# Designing a minibinder against a DUF3194 protein

The target is a DUF3194 domain-containing protein from Natrialbaceae, and the sequence used here may be a single domain of it. The binding site spans an acidic helix and a neighbouring strand.

Target sequence: MEFTVSRAGTTLVTLHGGADATACDDAGDELADTLASLEADGPVLDWSVDDTDIYEHPTAPFDPYTITVTFTITISVEAEDEATAADIGASVIDDTLATADVETVSYSSPPTASAA

Starting minibinder, 64 residues: SRRARRRRAFELFEGVKEVARTGSLGELLRRYEAFEAEFADDPDAKAQYYLRRARRLVRRKAAQ

Predicted structure:
């Protein structure tokens, strides 16, 4: 039986920028490019970049910004029931993000499974 | 289909992104305007996100 599994979380993106707003925009766009590529070539059915915020400003010349990027990701899994789908989906989401080098992921919600 | 339209929007956006990197402002504007004409009223949130991103690229290039 096919299920969709969704999870929300945050990641930290490190980049050099000239201004706070530009850095936030670029960080969100970097994650969006990664998620879009996973949608094209992997199990990702949908995604959104939900928020960006400065985690750490540069503290010295040539230091980068660190940006918290909040996202939601939805994938497809096959399972016998919702509870099994949520467990499988959580593992698939972890593996998918790790393979794409999405680092320092902190989930803000448990996995939510729905029959497709 | 919705998937096909999302892929179309992504492909048009990727074209805008490449021209923003390598082309002139005039070429970028022509690409952006074609993308906007096709998707301005599309209800898909992802297509609208790509349009907003494309608009930012136009603004940045115009400021150079």
């Amino acid at each position: 039986m096919e299920f969709t599994v969704s999870r929300a979380g945050t990641t930290l993106v490190t980049l050099h920028g000239g201004a706070d707003a530009t850095a936030c925009d670029d960080a969100g766009d970097e994650l969006a490019d990664t998620l879009a590529s996973l949608e094209a070539d992997g199990p990702v059915l949908d995604w959104s970049v939900d928020d960006t915020d400065i985690y750490e400003h540069p503290t010295a010349p040539f230091d980068p910004y660190t940006i918290t990027v909040t996202f939601t990701i939805t994938i497809s899994v096959e399972a016998e029931d919702e509870a099994t789908a949520a467990d499988i989906g959580a593992s698939v989401i972890d593996d998918t993000l790790a393979t794409a080098d999405v680092e320092t992921v902190s989930y803000s919600s448990p996995p939510t499974a729905s029959a497709a | 289909s919705r998937r096909a339209r999302r892929r179309r929007a992504f492909e048009l956006f990727e074209g805008v992104k490449e021209v923003a990197r390598t082309g002139s402002l005039g070429e970028l504007l022509r690409r952006y305007e074609a993308f906007e004409a096709e998707f301005a009223d599309d209800p898909d949130a992802k297509a609208q996100y790509y349009l907003r991103r494309a608009r930012r690229l136009v603004r940045r290039k115009a400021a150079q």

All structures and binding outcomes here are computational estimates, and none has been measured. Each step makes substitutions in the best design so far, beginning with the starting binder.

## The binder's third helix

Step 1 is Y49N+R60K. The binder's Tyr49 hydrogen-bonds to target Asp29 and rests against Ala32 and Trp47, while its Arg60 forms a salt bridge with target Asp26. The pair is predicted to underperform the starting design and is dropped. No reliable pose emerges. Losing the aromatic ring is a plausible cause, but the two substitutions cannot be separated.

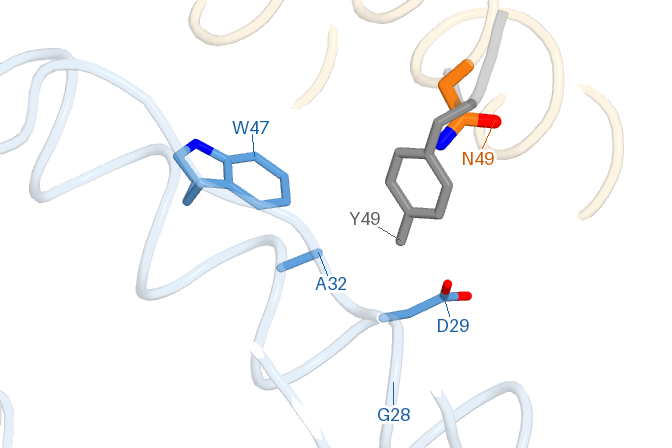
Y49N near target Gly28, Asp29, Ala32 and Trp47, with the old side chain gray, the new one orange and target residues blue. Dashes in these pictures mark polar contacts in a single prediction; the discussion ignores those that don't recur across predictions.

Step 2 is K46R. The binder's Lys46 bridges to target Glu39 and Asp46 and lies against Trp47. Carrying K46R, the binder is predicted to interact much more strongly, so the substitution is kept. Arginine has the same partners, so the contacts alone do not explain the gain. Its broad, flat guanidinium group may fit them better.

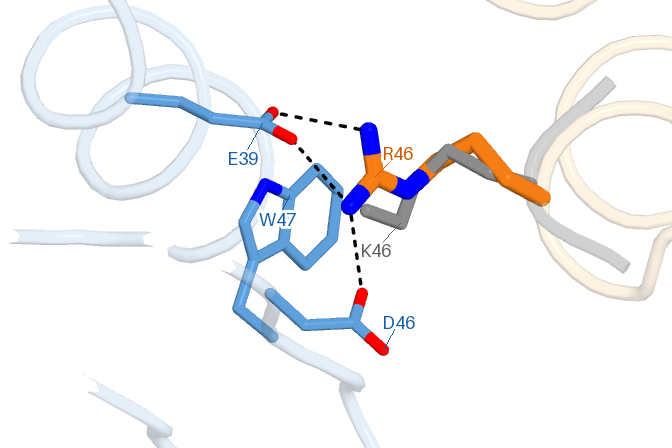
K46R beside target Glu39, Asp46 and Trp47.

Step 3 is R46P+Y50R. The binder's Arg46 holds the contacts just described, while its Tyr50 only grazes target Ala36 and Trp47. The prediction flags a large affinity gain, and both substitutions are carried forward. Pro46 gives up the salt bridges but stays against target Trp47, and Arg50 pairs with target Asp33. The binder shifts, and its Arg6 picks up target Glu39 and the Leu45 backbone, although its Arg53 and Arg56 lose some contacts. The new seating may distribute charge better, but neither substitution can be credited alone.

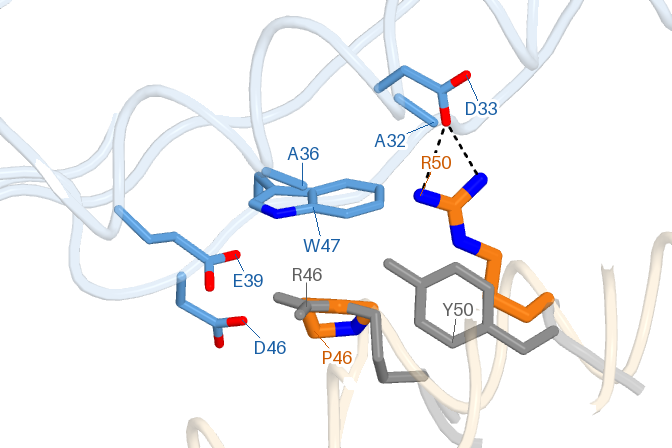
R46P+Y50R near target Asp33, Glu39, Asp46 and Trp47.

## Along the target's strand

Step 4 is A45S. The binder's Ala45 sits lightly against target Asp46, Trp47 and Ser48. A45S is expected to weaken binding greatly and is discarded. Serine packs against target Ser48, but contacts rearrange elsewhere, and the binder loses its Arg50 bridge to target Asp33 and its Arg52 hydrogen bond to the target's Val49 backbone. Even one added hydroxyl may disturb this close approach.

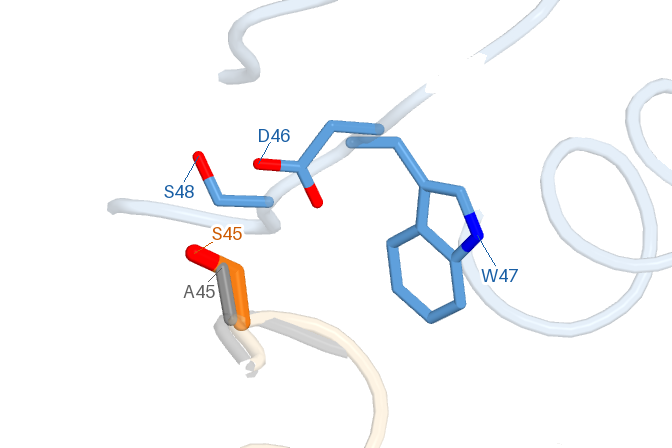
A45S beside target Asp46, Trp47 and Ser48.

Step 5 is R6Y+A45S, again replacing the lightly touching Ala45. The binder's Arg6 bridges to target Glu39 and Asp46 and hydrogen-bonds to the Leu45 backbone. For this variant, predicted affinity declines sharply, and it is set aside. No dependable pose is found. A45S is already costly alone, and removing a positive charge between two acids probably adds to the damage.

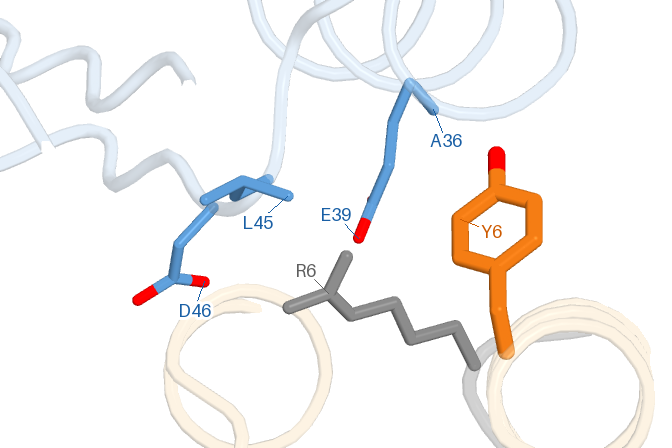
R6Y near target Glu39, Leu45 and Asp46.

Step 6 is R3D+Y49Q. The binder's Arg3 skims target Glu39 and Ala40. Its Tyr49 now hydrogen-bonds to target Asp29 and the Gly28 and Asp29 backbone, and packs against Ala32, Trp47 and Val49. In this binder, the pair greatly reduces predicted binding and is not kept. The complex cannot be placed with confidence. Glutamine lacks tyrosine's broad packing surface, and aspartate brings negative charge toward an acidic site, so either could be responsible.

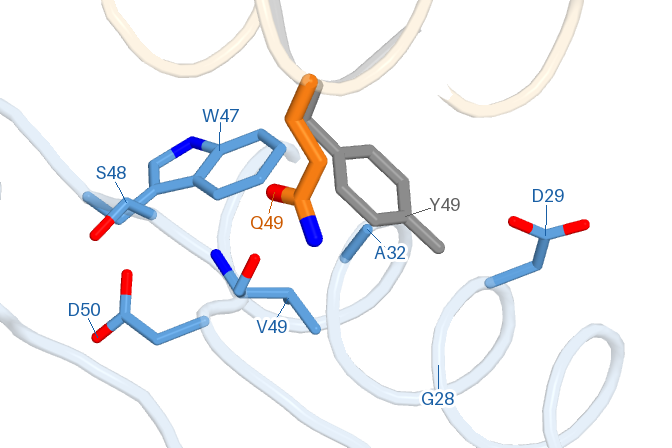
Y49Q, laid onto the earlier design's pose, near target Asp29, Ala32, Trp47 and Val49.

Step 7 is A45M, at the binder alanine that brushes the target's strand. It is predicted to fall far short of the best design so far and is dropped. Like serine, methionine packs against target Ser48, while the binder's Arg50 loses target Asp33. With polar and hydrophobic replacements both faring poorly, size is the likelier problem.

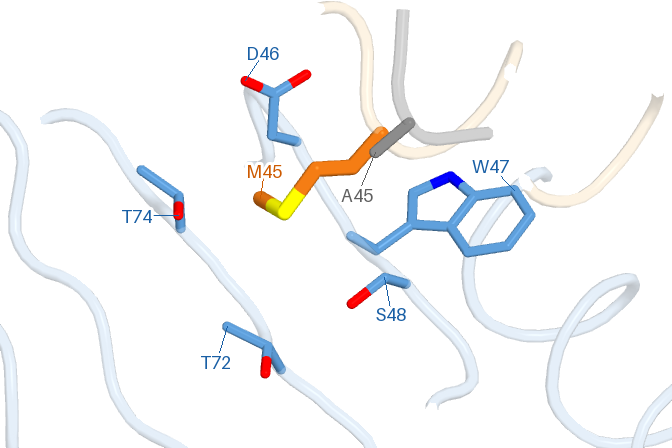
A45M near target Asp46, Trp47 and Ser48.

## Around the target's acidic side chains

Step 8 is R6H, replacing the binder arginine that links target Glu39, Leu45 and Asp46. Carrying R6H, the binder forms a much weaker predicted interaction, so arginine stays. Histidine still touches and hydrogen-bonds to target Glu39, but both salt bridges and the backbone bond disappear. Shorter and mostly uncharged at neutral pH, it probably cannot do arginine's job.

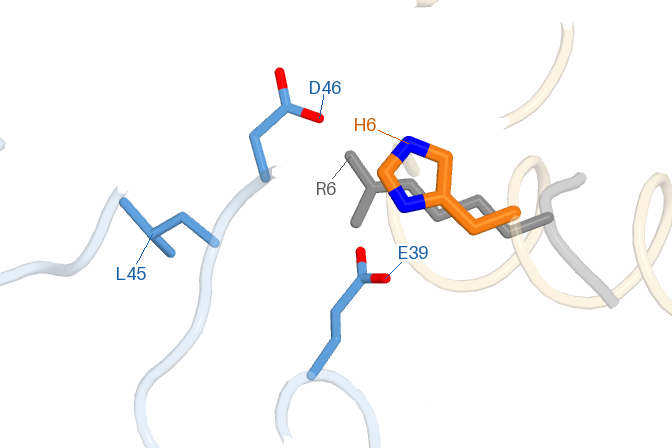
R6H beside target Glu39, Leu45 and Asp46.

Step 9 is R6H+R53Y. Along with Arg6, this replaces the binder's Arg53, which lies against target Asp25 and Asp29 and bridges to both. The prediction flags a large affinity loss, and the pair is discarded. His6 hydrogen-bonds to target Glu39 and Tyr53 to target Asp33, but neither forms a salt bridge. Neutral contacts appear to be poor replacements, although R6H alone is enough for a large loss.

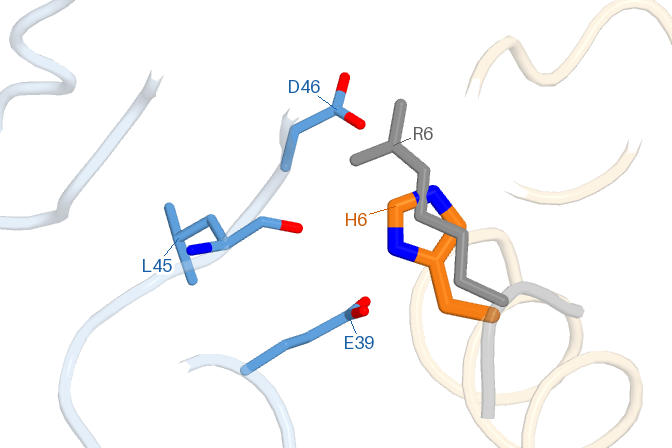
R6H near target Glu39, Leu45 and Asp46, with the old binder laid onto the new pose.

Step 10 is P46Y+R53Y. The binder's Pro46 rests on target Trp47, and its Arg53 pairs with target Asp25 and Asp29. The combination is expected to weaken binding severely and is dropped. No convincing pose results. A bulky ring at position 46 may crowd the strand, and the lost charge at 53 may also matter.

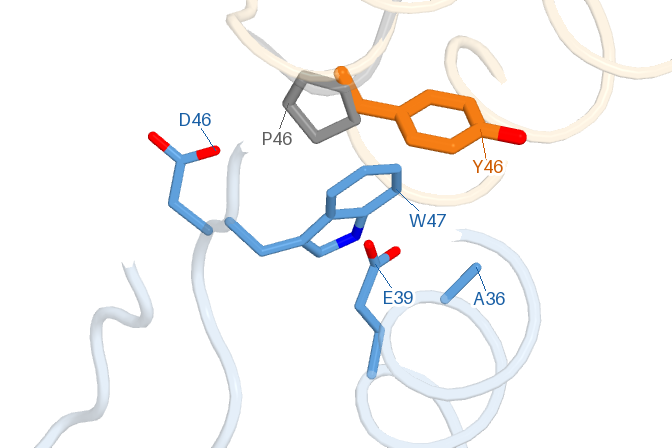
P46Y, laid onto the earlier design's pose, near target Glu39, Asp46 and Trp47.

Step 11 is R53K, changing only the binder arginine between target Asp25 and Asp29. For this variant, predicted affinity falls steeply, and arginine is retained. Although the charge is preserved, no trustworthy pose is found. Arginine's longer reach and wider array of hydrogen-bond donors may be needed to engage two carboxylates at once.

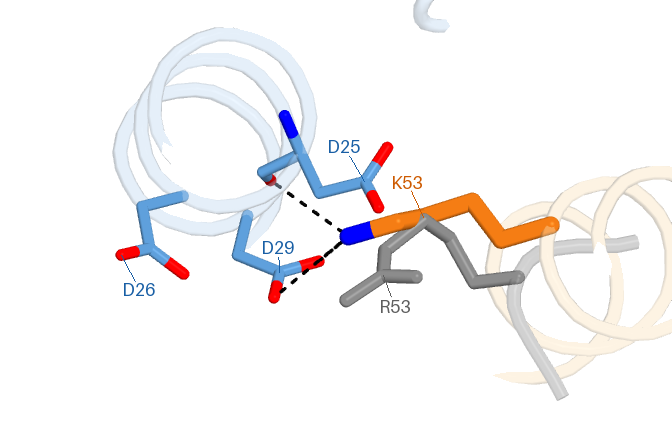
R53K near target Asp25, Asp26 and Asp29.

Step 12 is R60Y. In the current pose, the binder's Arg60 bridges to target Asp25. In this binder, R60Y is predicted to reduce binding substantially and is not adopted. Tyrosine finds no lasting partner, and the binder's Phe13, Arg50 and Arg52 lose contacts too. The salt bridge may help hold this end of the helix in position.

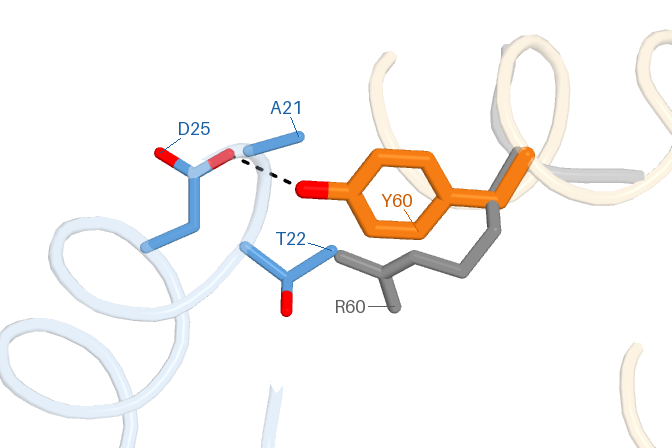
R60Y near target Ala21, Thr22 and Asp25, with the old binder laid onto the new pose.

Step 13 is Y49D+R53K. Both original binder residues engage target Asp29, and Tyr49 also lies across target Ala32, Trp47 and Val49. The pair is predicted to underperform the best design so far by a wide margin and is discarded. The model settles on no clear pose. Aspartate probably repels target Asp29, but R53K alone has the same outcome, so the cost of Y49D is unknown.

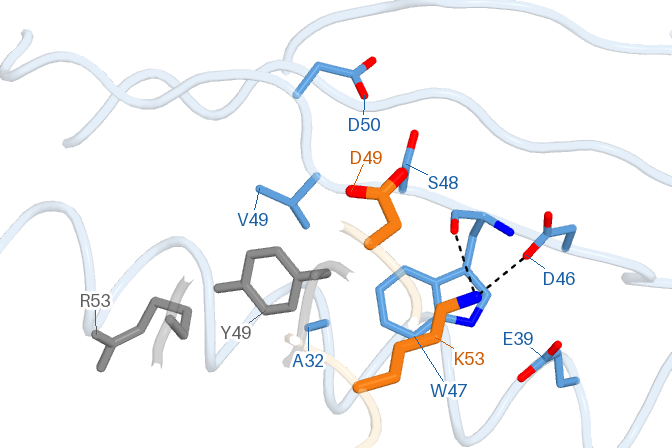
Y49D+R53K, with target Ala32, Trp47 and Val49 among the residues drawn.

## The binder's first helix, loop and flanking contacts

Step 14 is R2K. The binder's Arg2 makes only glancing contact with target Leu45. Carrying R2K, the binder's predicted interaction roughly matches that of the best design so far, which stays unchanged. Lysine has no persistent target contact, suggesting that this position contributes little in this pose.

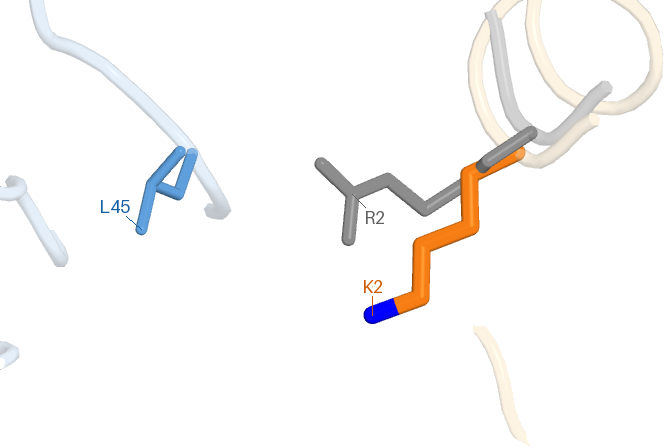
R2K near target Leu45.

Step 15 is F13R+P46F. The binder's Phe13 leans on target Asp29, and its Pro46 on target Trp47. The prediction flags a large affinity loss, so neither is kept. No reliable pose is obtained. As in step 10, an aromatic ring at position 46 may be too bulky, but again a second substitution clouds the explanation.

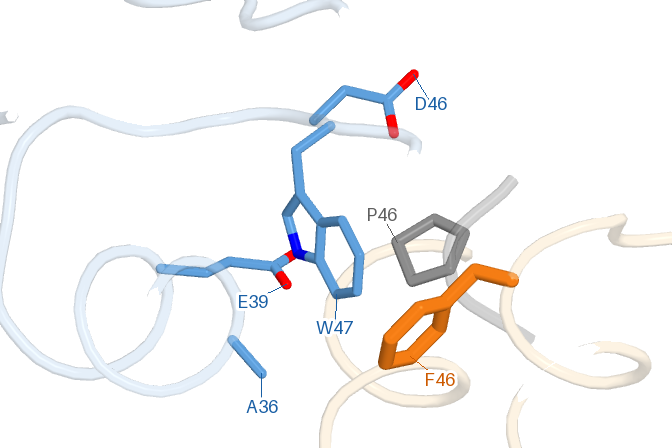
P46F near target Ala36, Glu39, Asp46 and Trp47.

Step 16 is D44V. The binder's Asp44 lies in a loop, close to the like-charged target Asp46. D44V is expected to improve binding and is carried forward. Valine makes no steady contact, so the benefit probably comes from removing repulsion. The pose shifts: the binder's Arg7 gains a salt bridge to target Asp41 and a hydrogen bond to the Ala40 backbone. Its Arg6 loses target Asp46 and now packs against Leu45 instead of bonding to its backbone.

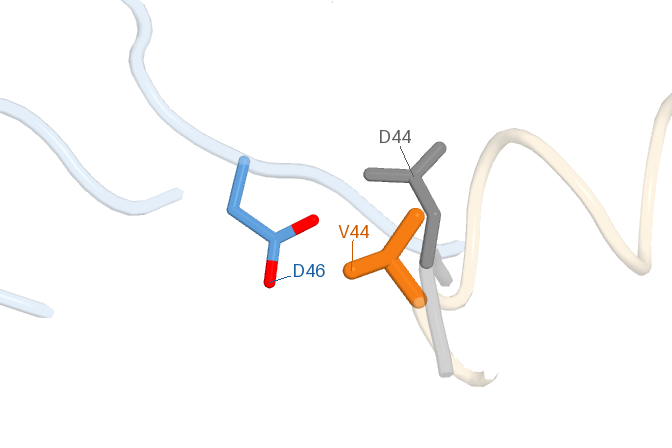
D44V near target Asp46.

Step 17 is R56Q. The binder's Arg56 packs against target Asp25 and bridges to Asp29. For this variant, predicted affinity declines sharply, and it is dropped. Glutamine only brushes target Asp25, the pose moves, and the binder's Arg7 loses its new contacts. A charge here probably helps seat the whole binder.

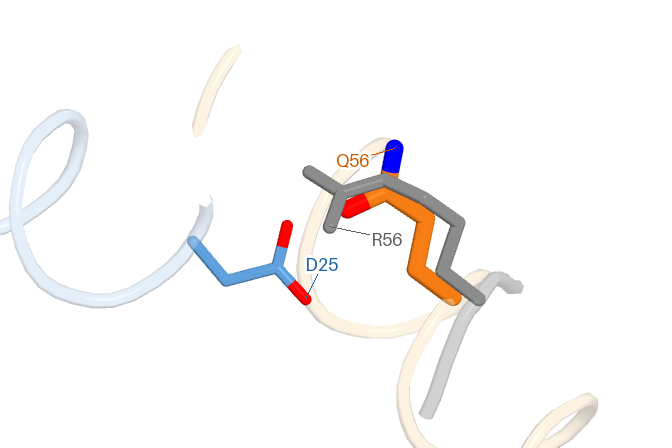
R56Q near target Asp25, with the old binder laid onto the new pose.

Step 18 is R6L. The binder's Arg6 bridges to target Glu39 and packs against it and Leu45. In this binder, R6L greatly reduces predicted binding and is not kept. No credible pose remains. Leucine offers packing without charge, and together with the histidine and tyrosine variants, this suggests that the salt bridge matters.

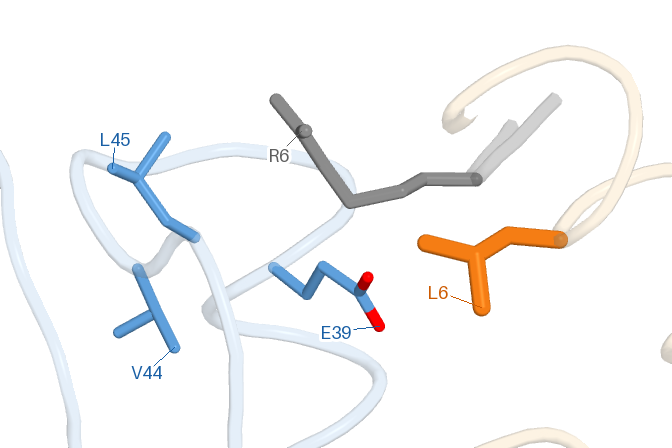
R6L near target Glu39, Val44 and Leu45.

## What this target wants from a binder

The best design overall comes from step 16 and differs from the start by D44V+K46P+Y50R. It has a confidently modelled interface and is predicted to bind far better than the starting binder.

Final sequence: SRRARRRRAFELFEGVKEVARTGSLGELLRRYEAFEAEFADDPVAPAQYRLRRARRLVRRKAAQ

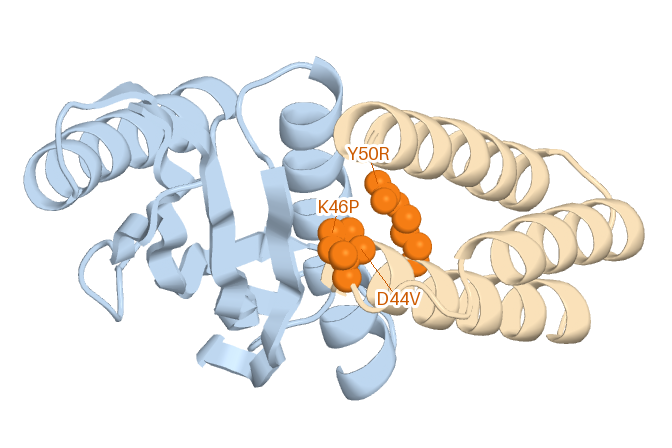
The final complex, with the target pale blue, the binder pale orange and side chains that differ from the start as orange spheres.

The predictions favor arginines along the target's acidic helix. The binder's Arg6 and Arg50 meet target Glu39, while its Arg53, Arg56 and Arg60 cover target Asp25, Asp26, Asp29 and Asp33. Single substitutions support arginine at 6, 53, 56 and 60, and at 53 even lysine falls short. The binder's Arg7 and Lys17 add salt bridges and its Phe10 packs on target Ala36 and Ala40, though these three are untested.

Toward the strand, the predictions favor a small Ala45 in the binder, with Pro46 against target Trp47 and an uncharged residue at 44. The binder's Tyr49 supplies both packing and hydrogen bonds between the target's helix and strand. The cases for Pro46, Tyr49 and Arg50 rest on combined substitutions and are less certain.

The predictions argue against negative charge near target Asp46, larger side chains at binder position 45, neutral replacements for the key arginines and, more tentatively, aromatic rings at binder position 46.